# Designing a minibinder against a DUF6438 domain-containing protein

The site on this DUF6438 domain-containing protein from Sphingomonadaceae is built mostly of loops, with aromatic rings close to charged side chains. A binder has to cover the greasy surface without stranding the polar groups around it.

Target sequence: MKTVKLAAACGALAALGACATAAPGVAPAPAAGAPTSIAISVGPCFGFCPVYDVRVAADGAVVFTGERHTAVLGTRERRAAPDVYRALAADLAPFRPADGSTTAVPCTVSITDMATYTITWTGAAGQQTVATHRGGCREGAGRDLDVVLRAVPQRLGIEDWMRQTTRPGVSRG

Starting minibinder, 79 residues: GDDDEYLEEIRENLEKGESRVKKLLKTASGKNKRILRKLLRRIRKLIRKIDKRDPNLDIDKVEEKADRIFEKVMQLQQQ

Predicted starting complex, target first:
Amino acid sequence: MKTVKLAAACGALAALGACATAAPGVAPAPAAGAPTSIAISVGPCFGFCPVYDVRVAADGAVVFTGERHTAVLGTRERRAAPDVYRALAADLAPFRPADGSTTAVPCTVSITDMATYTITWTGAAGQQTVATHRGGCREGAGRDLDVVLRAVPQRLGIEDWMRQTTRPGVSRG
Amino acid sequence: GDDDEYLEEIRENLEKGESRVKKLLKTASGKNKRILRKLLRRIRKLIRKIDKRDPNLDIDKVEEKADRIFEKVMQLQQQ
Repeated sequence: MKTVKLAAACGALAALGACATAAPGVAPAPAAGAPTSIAISVGPCFGFCPVYDVRVAADGAVVFTGERHTAVLGTRERRAAPDVYRALAADLAPFRPADGSTTAVPCTVSITDMATYTITWTGAAGQQTVATHRGGCREGAGRDLDVVLRAVPQRLGIEDWMRQTTRPGVSRG
Repeated sequence: GDDDEYLEEIRENLEKGESRVKKLLKTASGKNKRILRKLLRRIRKLIRKIDKRDPNLDIDKVEEKADRIFEKVMQLQQQ
């Protein structure tokens, strides 16, 4: 009779590793049990740059939060086709670091003061994997990631919400 | 007030633009060097205008000039 109590210990270890503290600039985690999702946080850059977060879930839910220099300030939601999530996830997969880690995408030569990005993959149990990225990379993985990120507003249907404005917007929605 | 905070944000970005133009000038030659020198003077002039704190300052004109400066700086950086 093989009575092994290791199953309970293994379950506890997995849960502990999944809840690690998120890096600065990471969008708030969704509630436990929510569909898997990808969030992209766009930080400030030189000039009147849009600052916002957007999350797309596997069921097609898109949540946008405009913070500065965006046409919409505060939160807006829309529904995308589920294929949009799958296509974006596929295009971002090469840049996803090891599960549960936070890793910068390599960028040897870059343009100064371009936007920074935080990409967060959130699994069904709430576990997070994070890539950080300096925009404006001239070569390699960072350049390839810039191409993918440049298309995100159109792909998620948020162009009109994130459209640049000069005024920062002091009222918080 | 809110206008003062906005002007300070513009001023901070103008200082960043000044630093970028100074870096570009270190390796610039010919026509680009002349363009960058003119841009540097425009940046410094606008910073001084903000720093005078004239209560009659036309904030919309400052914004327009700053926006054109930021676009030009970004264009020159990408060359």

Binder helices 1 and 3 lie against the target's F46, G47 and F48. Every mutation is on the binder and is made on the current lead, initially the starting design. All structures and binding effects here are computed, not measured, and may be mistaken.

## Trial 1: Y to E at position 6

Binder Y6, in helix 1, rests against target F48 and R167 and hydrogen-bonds to the T166 backbone. The mutation is predicted to weaken affinity, and the lead stands. The variant has no reliable placement on the target. A carboxylate may be unwelcome beside the F48 ring.

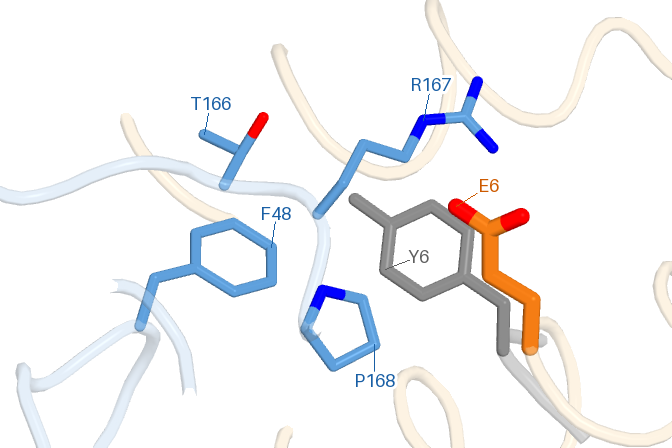
Y to E at position 6, overlaid on the lead's pose near F48, T166 and R167, with the old side chain gray, the new one orange and target residues blue. In every panel, a dashed line is a polar contact in that particular model; the description keeps to bonds found in a majority of the models.

## Trial 2: D to Y at position 67, Q to N at position 78

In helix 3, D67 touches target F48, while Q78 grazes target I111. The predicted effect on binding is roughly neutral, so neither mutation is kept. Y67 reaches T166 as well as F48, and N78 remains peripheral. The ring apparently fits without adding much.

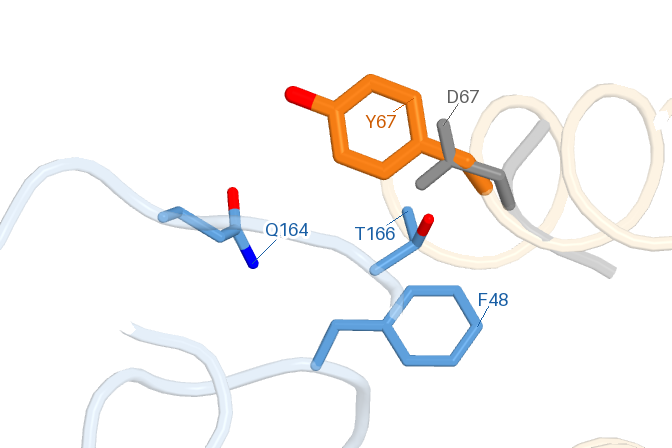
D to Y at position 67, with target F48, Q164 and T166.

## Trial 3: D to H at position 3

D3, early in helix 1, only brushes target R167. With histidine installed, the design is expected to be an inferior binder and is dropped. Its pose is uncertain. So faint a contact explains little, though losing a negative charge near arginine may matter.

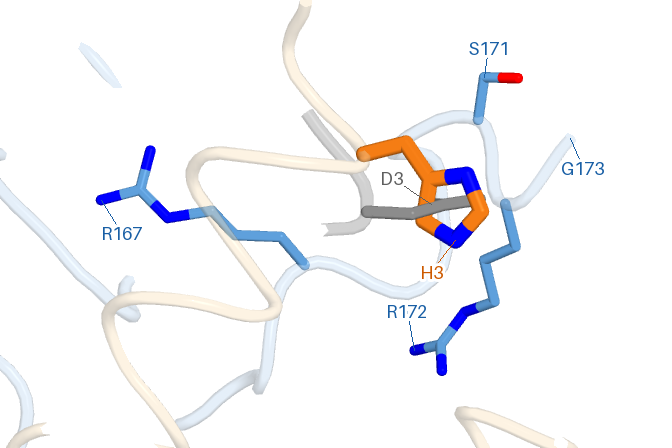
D to H at position 3, with target R167, S171 and R172.

## Trial 4: Y to N at position 6

This mutation removes the ring that meets target F48 and R167, along with its hydrogen bond to T166. Modelled complex formation shows little difference, and the lead is unchanged. N6 just skims target R167 and P168, and binder R20 loses its bond to the target's T112 backbone. The contacts do not explain this tolerance, but tyrosine seems dispensable here.

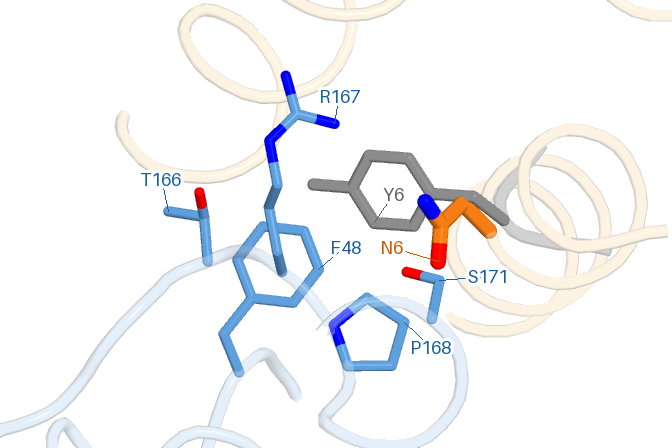
Y to N at position 6, with target F48, T166, R167 and P168.

## Trial 5: E to H at position 63, V to D at position 73, Q to H at position 77

Along helix 3, E63 hydrogen-bonds to target T166 and forms a salt bridge with R167, V73 touches F46, and Q77 touches I111. Predicted affinity falls, and the set is discarded. No dependable pose emerges. Removing the acid from R167 or placing one against F46 could each be responsible.

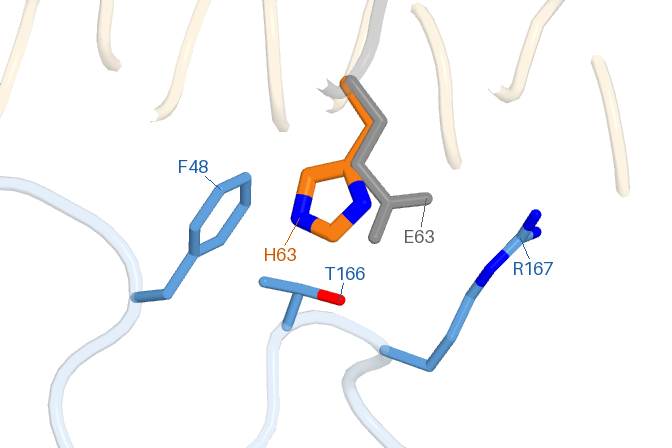
E to H at position 63, overlaid on the lead's pose near target F48, T166 and R167.

## Trial 6: E to P at position 9, K to F at position 16

In helix 1, E9 pairs with target R68 and hydrogen-bonds to H69, while K16 lies against F46. The computed effect is a reduction in binding, so the lead stays. The variant's placement is unresolved. Proline cannot form the salt bridge and tends to disrupt helices, which may mask any effect of F16.

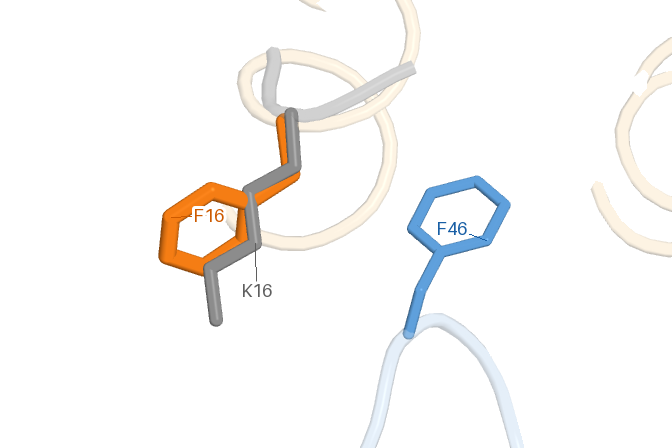
K to F at position 16, overlaid on the lead's pose beside target F46.

## Trial 7: R to K at position 20, M to V at position 74

R20, in helix 1, touches target F46, forms a salt bridge with D113, and hydrogen-bonds to the T112 and D113 backbones. M74, in helix 3, also meets F46. The variant is predicted to be a far superior binder and becomes the current lead.

K20 keeps the F46 contact, the salt bridge and the T112 backbone bond, trading the D113 backbone bond for one to the T112 side chain. V74 still touches F46. A compact ammonium group may suit this polar loop, or the smaller valine may seat better against the ring. The trial cannot separate the two.

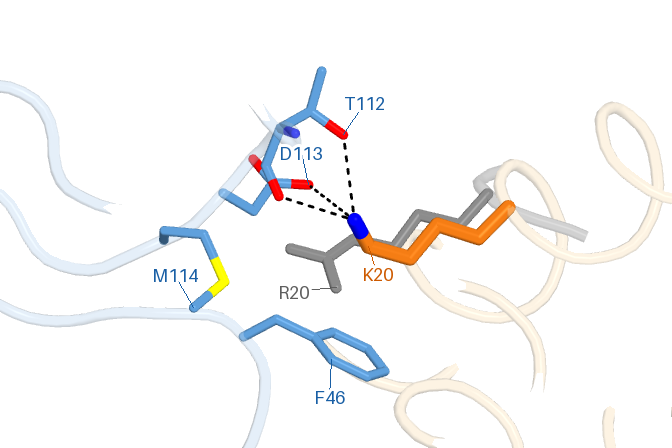
R to K at position 20, with target F46, T112, D113 and M114.

## Trial 8: G to L at position 17, D to M at position 67, V to S at position 73

G17 lightly touches target F46, V73 rests on the same ring, and D67 meets F48. The prediction is a large loss of binding, and nothing carries forward. The complex cannot be modelled with confidence. Leucine may crowd the space glycine leaves, and serine offers F46 less nonpolar surface, but neither is tested alone.

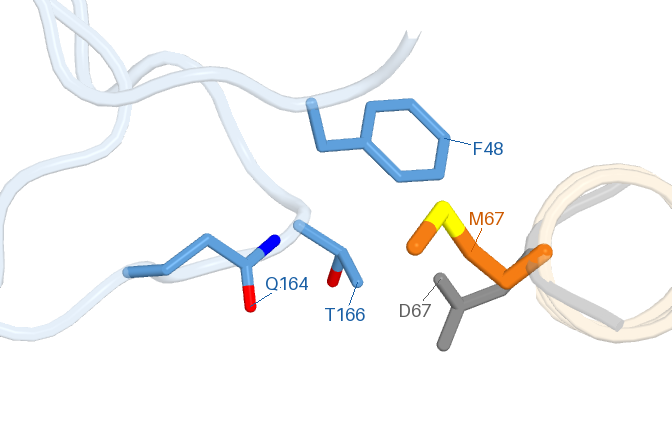
D to M at position 67, overlaid on the lead's pose near target F48, Q164 and T166.

## Trial 9: Y to F at position 6

In the current lead, Y6 contacts target F48, R167 and P168 and hydrogen-bonds to the T166 backbone. Removing its hydroxyl improves predicted affinity, making this the new lead.

F6 loses the hydrogen bond but nestles against F48, T166, R167 and P168, and binder E63 gains packing against R167. The hydroxyl may cost more to desolvate than its bond repays. That would fit the earlier results: glutamate is still costlier to bury, while asparagine may forfeit both the packing and the penalty.

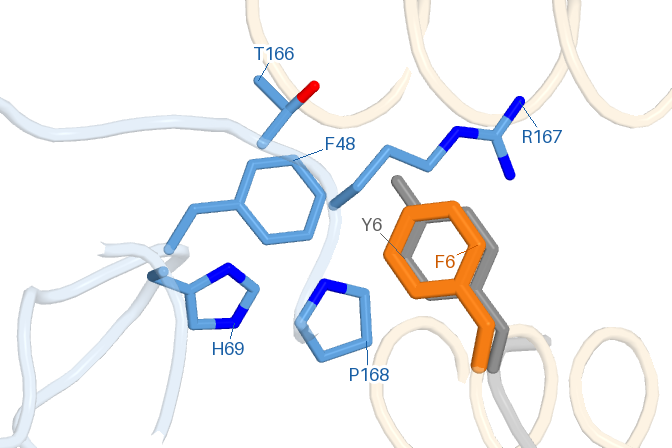
Y to F at position 6, with target F48, T166, R167 and P168.

## Trial 10: F to I at position 70, Q to N at position 78

F70, in helix 3, spans target F46, G47 and F48, while Q78 has no stable contact. The modelled effect is a reduction in binding, and the pair is rejected.

I70 meets the same residues, and N78 grazes target I111 and R138. Binder E9 gains contact with F48, but E63 loses packing against R167 and D67 against T166. Since N78 was tolerated in trial 2, isoleucine is the likelier cause, perhaps covering this loop less well than a flat ring.

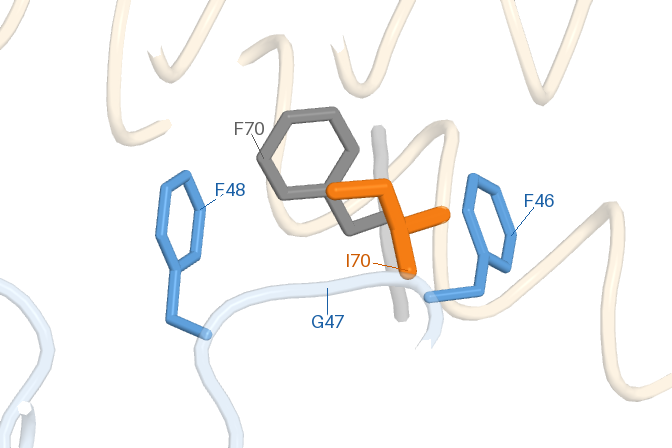
F to I at position 70, with target F46, G47 and F48.

## Trial 11: D to Y at position 67, Q to N at position 78

This pair returns on the current lead, where D67 touches target F48 and T166 and Q78 makes no lasting contact. The design is expected to be an equivalent binder and is not adopted. Y67 keeps both contacts, N78 brushes I111, and binder N13 picks up target F46. Extra bulk again seems to add little.

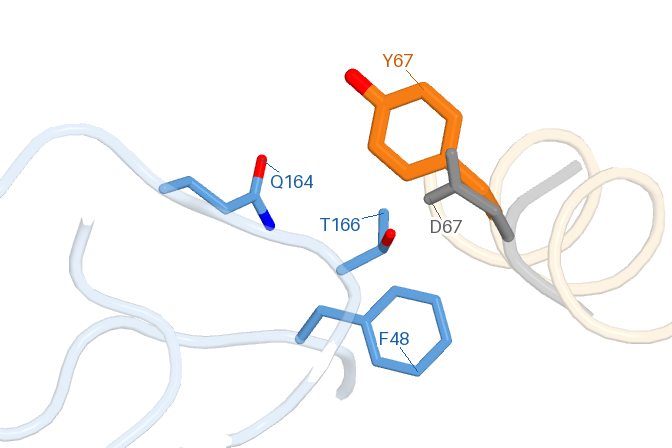
D to Y at position 67 on the current lead, with target F48, Q164 and T166.

## Trial 12: E to A at position 5, R to I at position 42, D to E at position 67

Neither E5 in helix 1 nor R42 in helix 2 steadily touches the target, while D67 lies against its F48 and T166. The prediction is a gain in binding, and all three mutations enter the lead.

E67 stays on F48, hydrogen-bonds to T166 and forms a salt bridge with target R172. Binder D60 gains contacts with R172 and the G173 backbone, and E9 with F48. Binder F6 loses P168, and E63 loses its T166 hydrogen bond. The longer acid plausibly helps gather the target's C-terminal tail, although A5 and I42, still away from the interface, could contribute indirectly.

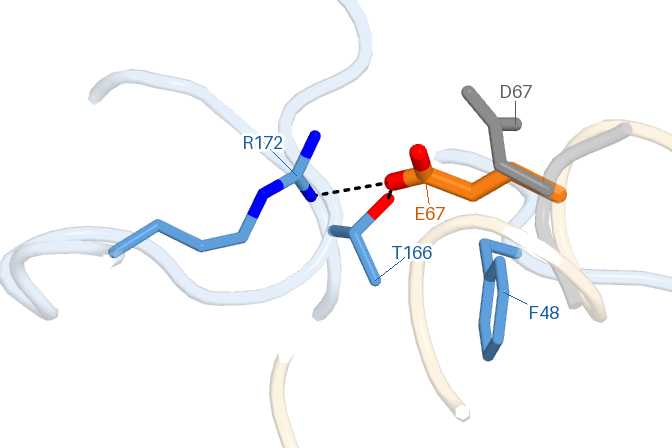
D to E at position 67, with target F48, T166 and R172.

## Trial 13: K to M at position 20, E to K at position 63

K20 touches target F46 and makes polar bonds to T112 and D113. E63 touches T166 and forms salt bridges with R167 and R172. Predicted affinity drops sharply, so the lead stands.

M20 retains only packing against F46 and D113, and K63 only against T166. Binder F6 regains P168, but D60 loses R172 and G173, and E64 loses packing against R172. Polar anchors disappear at both ends of the interface, and K63 probably repels the arginines.

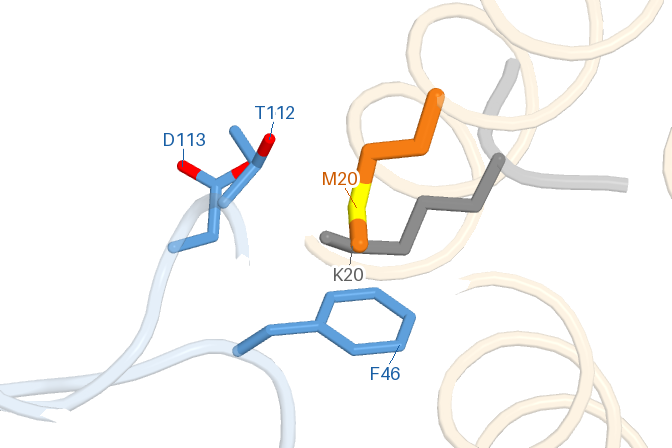
K to M at position 20, with target F46, T112 and D113.

## Trial 14: D to Y at position 60

D60, in helix 3, pairs with target R167, touches R172 and hydrogen-bonds to the G173 backbone. The computed effect is weaker binding, and aspartate stays.

Y60 merely leans on R167. Binder D3 gains a salt bridge to R167 and E67 gains packing against T166, but E63 loses its R172 salt bridge, E64 its R172 packing, and E9 its F48 contact. The aspartate likely helps hold the tail where neighboring acids can reach it.

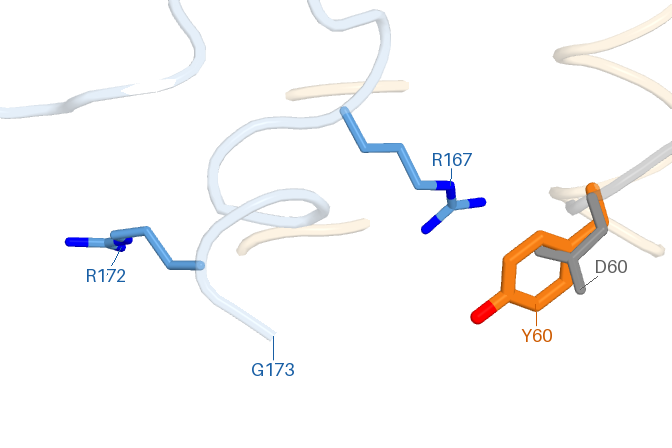
D to Y at position 60, with target R167, R172 and G173.

## Trial 15: F to A at position 6, E to N at position 9, E to N at position 64

F6 contacts target F48, T166 and R167. E9 engages F48, R68 and H69, and E64 pairs with R172. The variant is predicted to be a much poorer binder and is set aside. It yields no trustworthy pose. Losing ring packing and salt bridges together probably removes too much support.

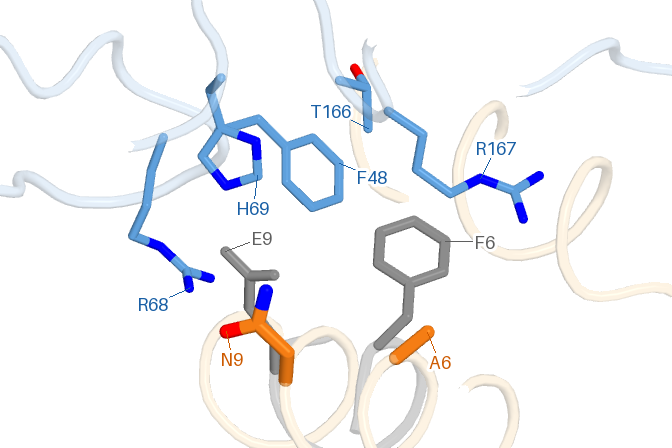
F to A at position 6 and E to N at position 9, overlaid on the lead's pose near target F48, R68, H69 and R167.

## Trial 16: F to I at position 6, N to V at position 13

F6 sits against target F48, T166 and R167, while N13, also in helix 1, touches G47 and hydrogen-bonds to its backbone. Modelled binding suffers a large loss, and the lead is retained. The binder's position is unclear. Valine cannot supply that bond, and both replacements are β-branched, which may fit poorly here.

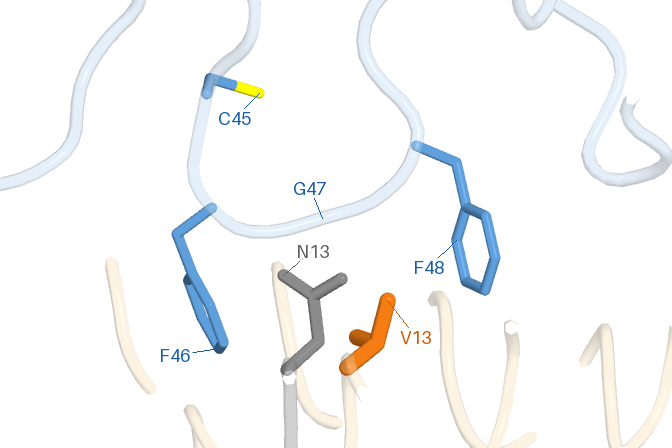
N to V at position 13, with target F46, G47 and F48.

## Trial 17: N to M at position 13, E to D at position 64, A to I at position 66

N13 bonds to the target's G47 backbone, E64 touches and pairs with R172, and A66, in helix 3, sits against F48. The mutations greatly weaken predicted affinity and are not kept.

M13 touches G47 and F48 without a hydrogen bond, D64 keeps only the salt bridge, and I66 scarcely reaches F48. Binder E9 loses F48, and K20 loses its bonds to T112. Added bulk around the aromatic loop may shift the binder out of register.

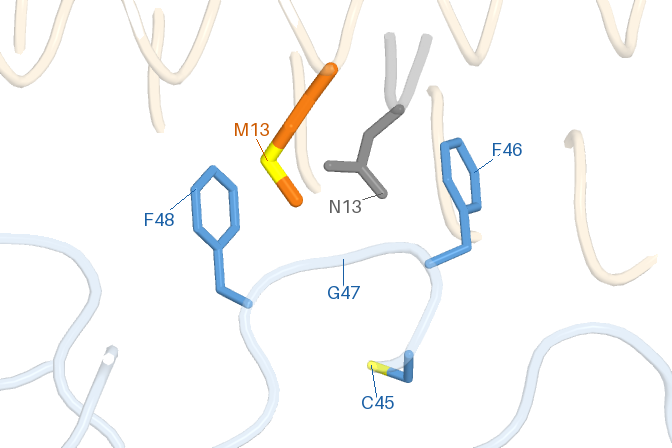
N to M at position 13, with target F46, G47 and F48.

## Trial 18: F to L at position 6, Q to H at position 77

F6 packs against target F48, T166 and R167, and Q77 touches I111 and hydrogen-bonds to T112. The expected effect is a steep reduction in binding, leaving the lead unchanged.

L6 touches only P168, and H77 meets T112 without bonding to it. Binder K20 also loses its T112 bonds, and D60 its R172 contact. Both ends of the interface seem to loosen, so either mutation could be responsible.

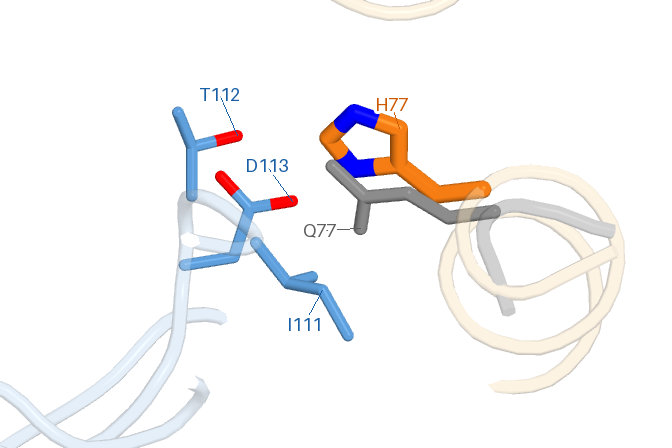
Q to H at position 77, with target I111, T112 and D113.

## The resulting design

The best design comes from trial 12. It has a confidently modelled interface and is predicted to bind far better than the start. It carries E to A at position 5, Y to F at 6, R to K at 20, R to I at 42, D to E at 67 and M to V at 74.

Final sequence: GDDDAFLEEIRENLEKGESKVKKLLKTASGKNKRILRKLLRIIRKLIRKIDKRDPNLDIDKVEEKAERIFEKVVQLQQQ

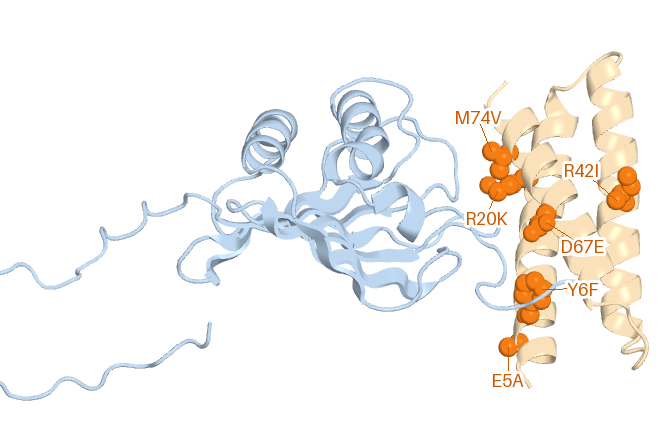
The whole final complex, with the target pale blue, the binder pale orange and side chains that differ from the start as orange spheres.

## What the target wants

The predictions favor close, nonpolar cover for target F46, G47 and F48, supplied by binder F6, I10, A66, F70, V73 and V74. Phenylalanine at position 6 is the only improvement isolated by a single mutation, although asparagine is tolerated there in the starting design.

Around this core, they favor matched polar groups. Binder N13 bonds to the target's G47 backbone, K20 and Q77 hold its loop from I111 to D113, and E9 meets R68 and H69. Acids at binder positions 60, 63, 64 and 67 gather target R167 and R172, with D60 supported by a trial of its own.

The predictions argue against acids at binder positions 6 and 3 being treated alike: adding one at 6 and removing one at 3 are both unfavorable. With less certainty, because the mutations come in groups, they also disfavor aliphatic residues at 6 and 70, polar ones at 73, extra bulk at 17 and 66, proline at 9, histidine at 77, nonpolar replacements at 13 and 20, and positive charge facing the target's arginines.